# Reshaping an antibody against an SCP-2 sterol transfer protein

The target was an SCP-2 sterol transfer family protein from Gammaproteobacteria.

Target sequence: MTKFDLLLVFMAGRMQYLSHHHAGFMAMLHNRQFVIQLQTSDMSSVRYFSIKNRRIRSHAQAHNKPDFSLSFKDADYAVKILSKATPMAFMKGMQEGNIKMEGDFGLLMWFNNAAKYLQPDVPKPVRQAIKWVKSQRQNKRQAA

Starting antibody Fv, numbered sequentially along each chain: VH: DVQLQESGPSLVKPSQTLSLTCSVTGDSLSLIIWSWIRKFPGNRLEYMGYVLLDGRTYYNPSLKSRISITRDTSKNQYYLDLNSVTTEDTATYYCANYGFDYWGQGTLVTVSA VL: DIVLTQSPATLSVTPGNSVSLSCRASQSRNNFLHWYQQKSHESPRLLIKAADERVSGIPSRFSGSGSGTDFTLSINSVETEDFGMYFCQQTYRGTVTFGGGTKLEIK

In silico complex, binder last:
């Protein structure tokens, strides 16, 4: 199980939660039916997300006919790109052959909008750990 | 803001190659895929094809033997080459992004002896 | 090859009345069907994407419906600036086709 696999499971759980609890995210699912698939080029990691009847379902397997798919050269690269979420990094990845898209490319914009909701309310201990790590990095730069 | 501008000759002789350039300004994910479309006299639209930022293309099957769409990302330019033109290729040629919310103003190309 | 058949070819309407424009696909396009307006001497303008999603800035009198093979663009209370050509377009599975168009003209 890679970090990319864990990220995909987190995304699936978060979106399923939001589909029942967040009005803004629920609106993105209204009157929409499609399948988006994220994968590595060698298919060592794959998950599809099915949007239907205002619900999201996902499975750790390839779908027969996804409406849109996004392939990353490997799992580490996928995590790096999805964590940065910048247009320039994505465009560079496509130019270098590290990212491939197939299908209805308008669904990339749907996915990008959905990503803004994937910042969970982080549990207090985890938020405190993140703040501690960030402060250690900042203190290390200043001491250097 | 994305802006597109077609440029190239307004008159081409039969049997020659029609070559057009689309110059693009702006920065957006919508800039990954670029299309060429033409409008014939009589107001019929024909989708000609697209090129992705990674170089892959799609061509309308009716044009596949004659069309080439290429890119130079360092210049933010996209190119249409249509070989062996006839008077039936007289049209207004447009470039557009995929999503089709940004279009150039169009350039009329007349194919005439 | 995918064929999009638009009907009627010409539609004459008095401003203030409502109209519906039809687009029929030769094979199912799911909801990957889009509508455009083109006025004389202008570039095409996207009105509706994904069968029923109005684009930002498009007046609410425009609406789209349908899925699969049968699609409709509706214009409630046509205004004088609405006259021109209307095209449907499919983008299903990486292919792109335009319909033949409907001319909306003043009666």
């Amino acid at each position: 199980m890679t970090k990319f696999d864990l990220l995909l499971v987190f995304m699936a759980g978060r979106m399923q939660y939001l589909s029942h609890h967040h009005a803004g995210f629920m609106a993105m699912l209204h009157n929409r039916q499609f399948v988006i698939q994220l994968q590595t080029s060698d298919m060592s990691s794959v998950r599809y997300f099915s949007i239907k009847n205002r619900r999201i379902r996902s499975h750790a397997q390839a779908h027969n006919k996804p409406d849109f798919s996004l392939s990353f050269k490997d799992a580490d690269y996928a995590v790096k790109i999805l964590s940065k979420a910048t247009p320039m990094a994505f465009m560079k990845g496509m130019q270098e052959g590290n990212i491939k898209m197939e299908g209805d490319f308008g669904l990339l914009m749907w996915f990008n909008n959905a990503a803004k909701y994937l910042q969970p309310d982080v549990p207090k201990p985890v938020r405190q750990a993140i703040k501690w790590v960030k402060s250690q990095r900042q203190n290390k730069r200043q001491a250097a | 803001d994305v802006q597109l501008q077609e440029s190239g000759p307004s008159l081409v002789k039969p049997s020659q190659t029609l070559s057009l350039t689309c110059s693009v300004t702006g920065d957006s994910l919508s800039l990954i895929i670029w299309s060429w479309i033409r409008k014939f006299p009589g107001n019929r639209l024909e989708y000609m094809g697209y090129v992705l930022l990674d170089g892959r293309t799609y061509y309308n099957p009716s044009l596949k033997s004659r069309i080439s769409i290429t890119r130079d990302t360092s210049k933010n330019q996209y190119y249409l080459d249509l070989n062996s033109v006839t008077t039936e290729d007289t049209a207004t040629y447009y470039c557009a992004n995929y999503g089709f919310d940004y279009w150039g103003q169009g350039t009329l190309v007349t194919v005439s002896a | 090859d995918i064929v999009l058949t638009q009907s009627p070819a010409t539609l004459s309407v008095t401003p203030g009345n409502s109209v519906s424009l039809s687009c029929r696909a030769s094979q199912s396009r799911n909801n990957f069907l889009h509508w455009y307006q083109q006025k004389s001497h202008e570039s095409p303008r996207l009105l509706i994407k994904a069968a029923d999603e109005r684009v930002s800035g498009i007046p609410s009198r425009f609406s789209g419906s349908g899925s699969g093979t049968d699609f409709t663009l509706s214009i409630n209370s046509v205004e004088t600036e609405d006259f021109g050509m209307y095209f449907c377009q499919q983008t299903y599975r990486g292919t792109v086709t335009f319909g033949g168009g409907t001319k909306l003209e003043i009666k």

All structures and binding outcomes here were computed, and none was measured.

## Heavy-chain CDR-H2 and light-chain CDR-L3

Under heavy-chain Tyr50→Arg, Asp54→Glu and Arg56→Ile, the predicted interface became far weaker. Tyr50 had rested on target Phe105 and Asp54 on target Met94, while Arg56 had made a salt bridge with target Glu102 and a hydrogen bond to the Met101 backbone. Isoleucine can form neither bond with its side chain, a plausible cost, though the variant had no reliable pose to inspect.

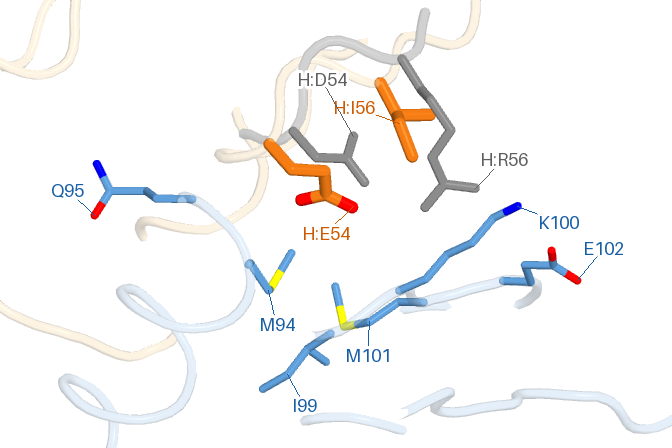
Heavy-chain Arg56→Ile and Asp54→Glu near target Met94, Met101 and Glu102, with old side chains gray, new ones orange and target residues blue. Each close-up shows one of several predicted models, with close polar atoms joined by dashes; the text follows the consensus of the predictions, so the two can differ.

Pairing heavy-chain Asp54→Trp with light-chain Arg93→Tyr sharply lowered predicted affinity. Arg93 had only grazed target Lys65, and Asp54 had lain against target Met94. A bulky tryptophan may not have fitted there, but with no trustworthy pose the cause stayed open.

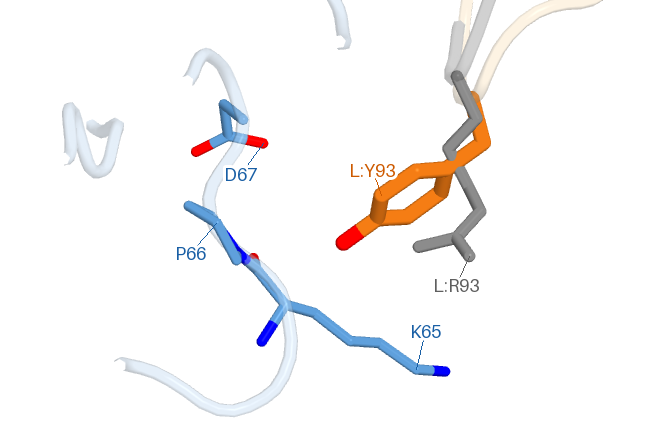
Light-chain Arg93→Tyr, overlaid on the earlier pose, near target Lys65, Pro66 and Asp67.

In silico, affinity with heavy-chain Tyr50→Arg and light-chain Arg93→Leu fell far below that of the working design, still the starting antibody. Again the pose was uncertain. Both designs carrying Arg50 had traded an aromatic neighbor of target Phe105 for a charge, which may suit that greasy ring poorly.

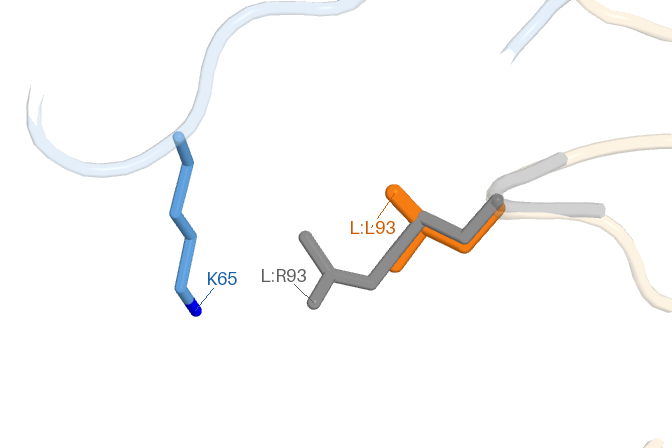
Light-chain Arg93→Leu, overlaid on the earlier pose, beside target Lys65.

## The target's helical face and the rim around Asn31

In terms of predicted binding, heavy-chain Asp27→Val with Ile32→Val was an improvement over the working design. In CDR-H1, Asp27 had only brushed target Met88 and Met91, whereas valine settled against Pro87 and Met88. Val32 kept isoleucine's contacts with target Phe90, Met91 and Met94 and added Met101, and heavy-chain Leu29 reached target Leu108. Compact, nonpolar side chains seemed to suit this oily surface, and both swaps were carried forward.

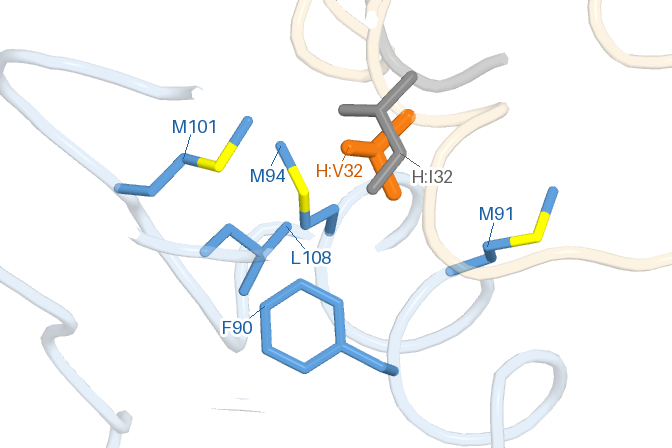
Heavy-chain Ile32→Val among target Phe90, Met91, Met94, Met101 and Leu108.

With heavy-chain Phe100→Ile and light-chain Asn31→Thr, the modelled interface grew stronger. The contacts did not explain why. Heavy-chain position 100, in CDR-H3, had no lasting target contact either way. In CDR-L1, asparagine had hydrogen-bonded to the backbone of target Asn31 and leaned on Arg32, while threonine only skimmed them. Both swaps joined the working design.

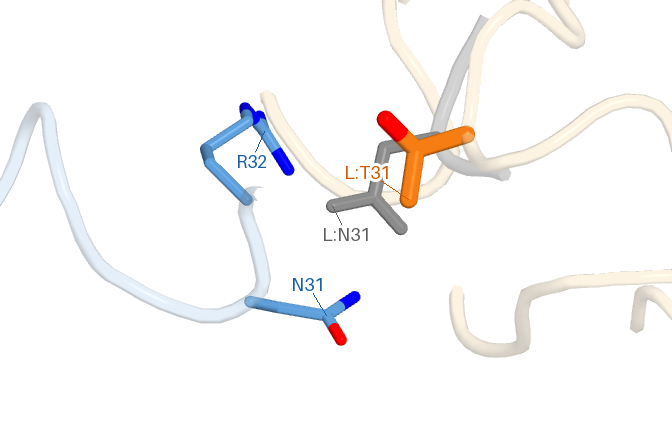
Light-chain Asn31→Thr beside target Asn31 and Arg32.

## Around target Phe105 and Asp104

Heavy-chain Ile33→Leu, Trp34→Leu and Gly99→Pro together raised predicted affinity. Leu33 stayed on target Phe105, and position 34 remained out of steady contact. Pro99 met target Met109, which glycine had not, so its ring may have added nonpolar surface while stiffening CDR-H3. Target Leu108 passed from heavy-chain Leu29 to Val32, and light-chain Arg93 now lay against target Lys65. No swap could be credited alone, and all three were kept.

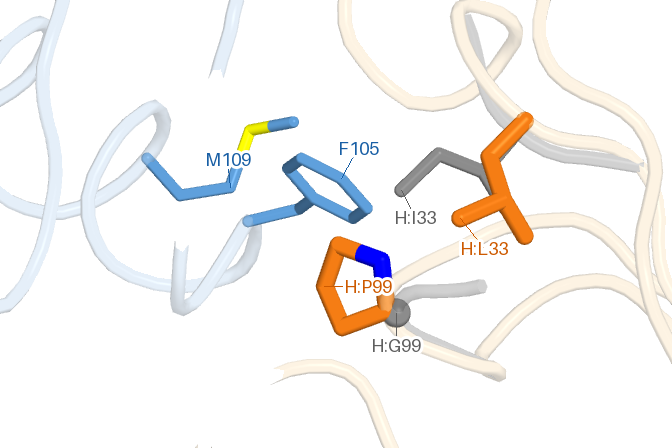
Heavy-chain Ile33→Leu and Gly99→Pro with target Phe105 and Met109.

The computed affinity of the design combining heavy-chain Leu52→Phe with light-chain Phe32→Tyr and Asp52→Pro declined steeply against the working design. Phe52 added target Met101 to its Phe105 contact, and Tyr32 gained a hydrogen bond to target Asp104 but left Leu107. Pro52, in CDR-L2, gave up aspartate's hydrogen bond to target Asn31 and salt bridge with Arg32. The pose also shifted, and heavy-chain Val32 lost target Phe90. The new contacts apparently could not repay those losses.

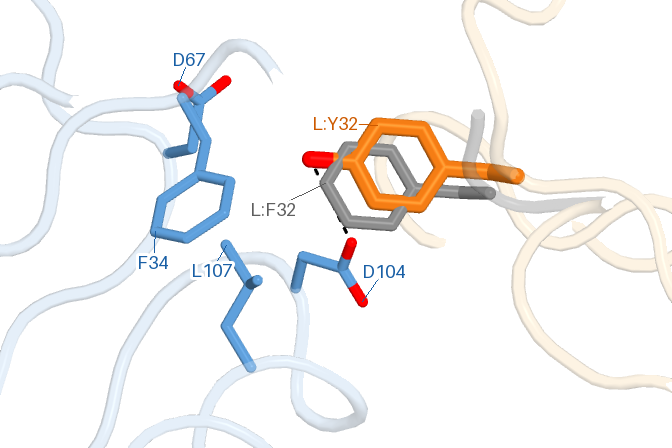
Light-chain Phe32→Tyr near target Phe34, Asp67, Asp104 and Leu107.

For predicted binding, heavy-chain Leu33→Arg and Tyr50→Phe with light-chain Arg93→Tyr was a large step backward. Arg33 still touched target Phe105, but brought a charge to a hydrophobic spot, and Phe50 no longer held that ring. Tyr93 lay on target Lys65 and Asp67 and removed the like-charge pairing with Lys65, yet lacked the backbone hydrogen bond that Arg93 had by then formed with target Asp104. Any of these changes could have contributed.

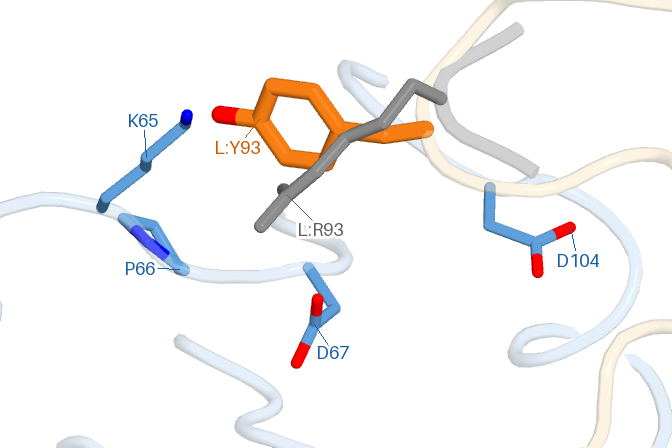
Light-chain Arg93→Tyr near target Lys65, Pro66, Asp67 and Asp104.

## CDR-H1 and CDR-H3 beside target Met109

Under heavy-chain Leu29→Ile and Leu31→Thr, the computed interface weakened greatly. Leu29 had nestled among target Pro87, Phe90, Met109 and Asn112, while Leu31 had only grazed target Met91. Isoleucine is just as greasy as leucine but branches nearer the backbone, so shape may have mattered. No dependable pose emerged to check that idea.

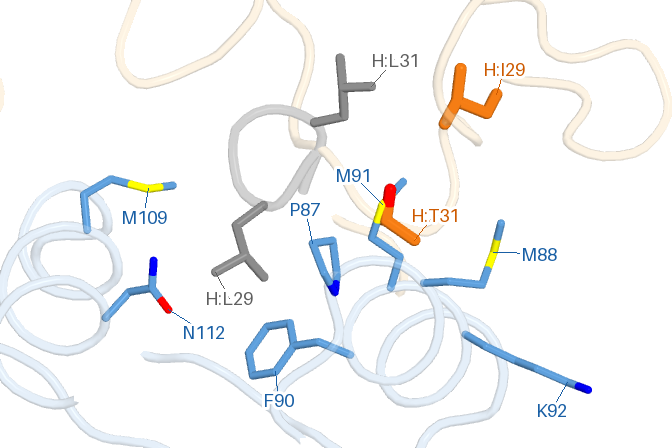
Heavy-chain Leu29→Ile and Leu31→Thr, overlaid on the earlier pose, near target Pro87, Phe90, Met91, Met109 and Asn112.

Heavy-chain Ser30→Thr with light-chain Tyr92→Phe left predicted affinity about unchanged. Threonine, with its extra methyl, turned a glancing touch on target Met109 into a firmer one. Phe92 still brushed target Asp104 but dropped tyrosine's faint contact with Asp67. These looked like minor changes at the margins, and neither swap was kept.

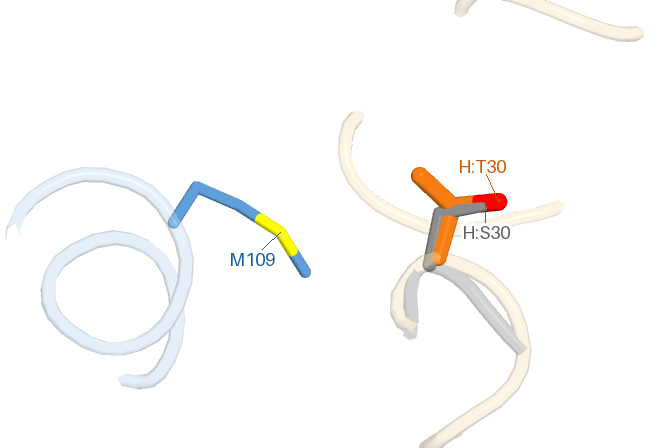
Heavy-chain Ser30→Thr beside target Met109.

In silico, affinity with heavy-chain Pro99→Gln and light-chain Asp52→Gly and Tyr92→Asn declined relative to the working design. Gln99 still lay on target Met109, and Asn92 still grazed target Asp104. Gly52, however, lost aspartate's bonds to target Asn31 and Arg32, and the backbone hydrogen bonds from light-chain Ala50 to target Arg32 and from light-chain Gly66 to target Asn31 went too. Loss of this polar network was the likeliest cause.

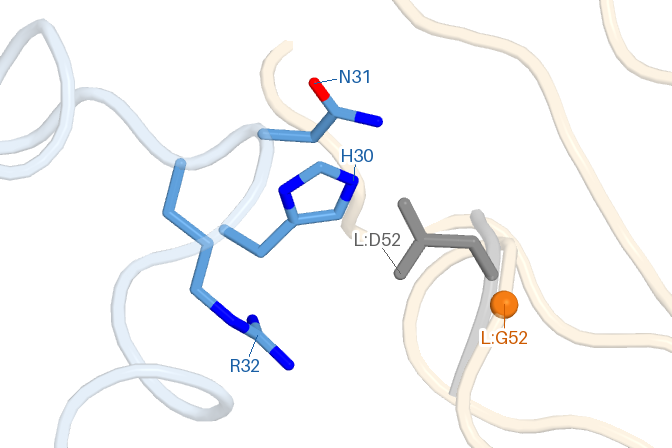
Light-chain Asp52→Gly near target His30, Asn31 and Arg32.

As modelled, heavy-chain Leu31→Asn, Leu33→Val and Pro99→Leu marked a major step back in binding. The old residues had touched target Met91 (lightly), Phe105 and Met109, respectively. Valine might have been too short for Phe105, and leucine lacks proline's rigidity, but without a credible pose these remained guesses.

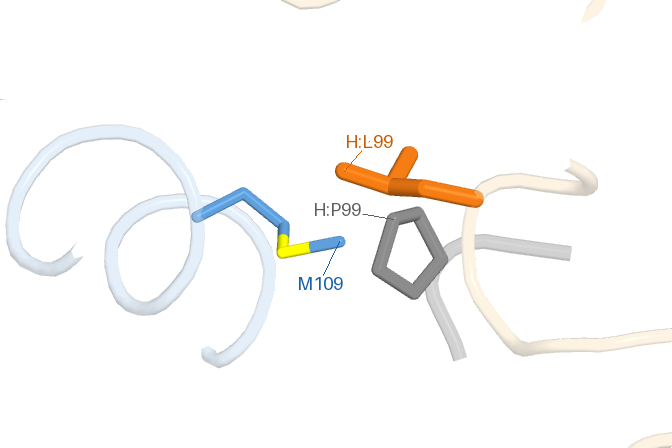
Heavy-chain Pro99→Leu beside target Met109.

## The edges of the interface and target Met91

With heavy-chain Val27→Phe and light-chain Arg93→Pro, the predicted interface became much weaker, and the pose could not be trusted. Val27 had fitted against target Pro87 and Met88, where a phenyl ring may have been too large. Arg93 had made a backbone hydrogen bond to target Asp104, and proline, which restricts the backbone and has no amide hydrogen, could have disturbed it.

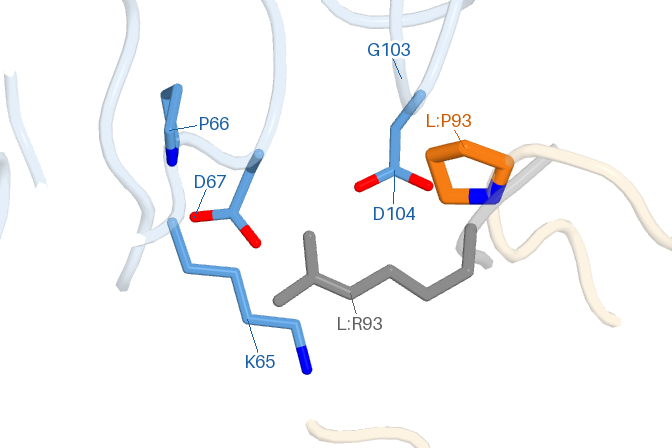
Light-chain Arg93→Pro, overlaid on the earlier pose, near target Lys65, Asp67 and Asp104.

Heavy-chain Leu29→Gln with Leu31→Asp cut predicted affinity heavily. Gln29 kept target Pro87 but let go of Phe90, Met109 and Asn112, and heavy-chain Val32 also lost target Phe90. Asp31 pressed closer to target Met91, placing a charge against a nonpolar side chain. Light-chain Tyr92 made firmer contact with target Asp104, but that apparently did little to offset the loosened hydrophobic patch.

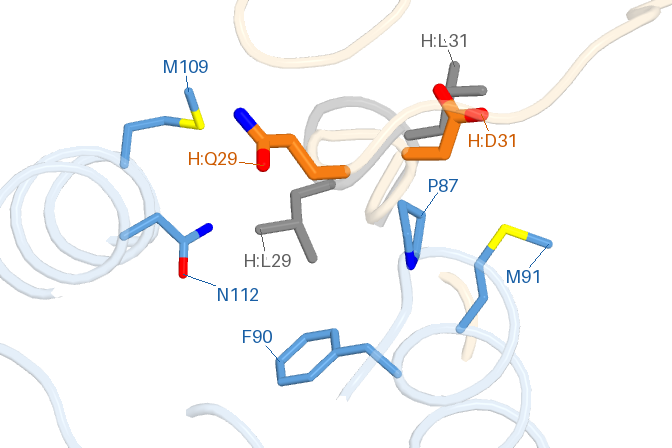
Heavy-chain Leu29→Gln and Leu31→Asp near target Pro87, Phe90, Met91, Met109 and Asn112.

Computed affinity with heavy-chain Leu53→Pro and light-chain Thr31→Ala dropped far below the working design's. Pro53 retained leucine's partners, target Met91, Met94 and Gln95, while Ala31 lost the hold that threonine had by then gained on target Asn31. The pose shifted, taking heavy-chain Leu29 off target Met109 and Val32 off Met94. Proline may have reshaped CDR-H2, though the two swaps were never separated.

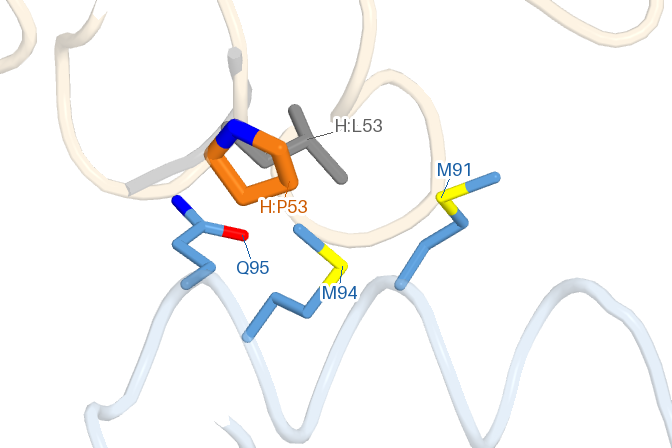
Heavy-chain Leu53→Pro against target Met91, Met94 and Gln95.

## What this target wants from a binder

The best design overall carried heavy-chain Asp27→Val, Ile32→Val, Ile33→Leu, Trp34→Leu, Gly99→Pro and Phe100→Ile, plus light-chain Asn31→Thr. It was predicted to bind far better than the starting antibody, with a confidently modelled interface.

Final sequences: VH: DVQLQESGPSLVKPSQTLSLTCSVTGVSLSLVLLSWIRKFPGNRLEYMGYVLLDGRTYYNPSLKSRISITRDTSKNQYYLDLNSVTTEDTATYYCANYPIDYWGQGTLVTVSA VL: DIVLTQSPATLSVTPGNSVSLSCRASQSRNTFLHWYQQKSHESPRLLIKAADERVSGIPSRFSGSGSGTDFTLSINSVETEDFGMYFCQQTYRGTVTFGGGTKLEIK

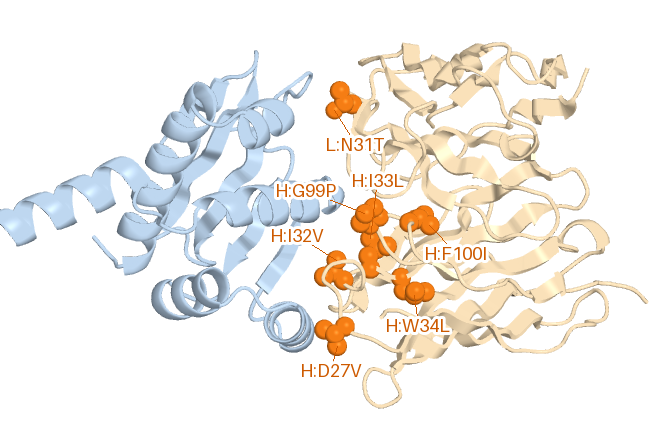
The whole final complex, with the target pale blue, the antibody pale orange and side chains that differ from the start as orange spheres.

The predictions favored modestly sized, nonpolar heavy-chain residues on the target's helical face: Val27 on Pro87 and Met88, Leu29 and Val32 around Phe90, Leu53 on Met91 and Met94, and Pro99 on Met109. Around target Phe105, they favored aliphatic and aromatic company from heavy-chain Leu33, Tyr50, Leu52 and Tyr98.

At the rim, they favored complementary charges, with heavy-chain Arg56 facing target Glu102 and light-chain Asp52 facing target Arg32 and Asn31. Light-chain Phe32 and Arg93, both next to target Asp104, also looked worth keeping, even though Arg93 sat near the like-charged target Lys65.

Predicted binding suffered in designs that put charged or polar residues into the hydrophobic patch, removed either salt bridge, or placed bulky rings at heavy-chain 27, 52 or 54. Proline at heavy-chain 53 or light-chain 52 or 93 also accompanied large losses. Every design combined several swaps, so these preferences for individual positions remain inferences.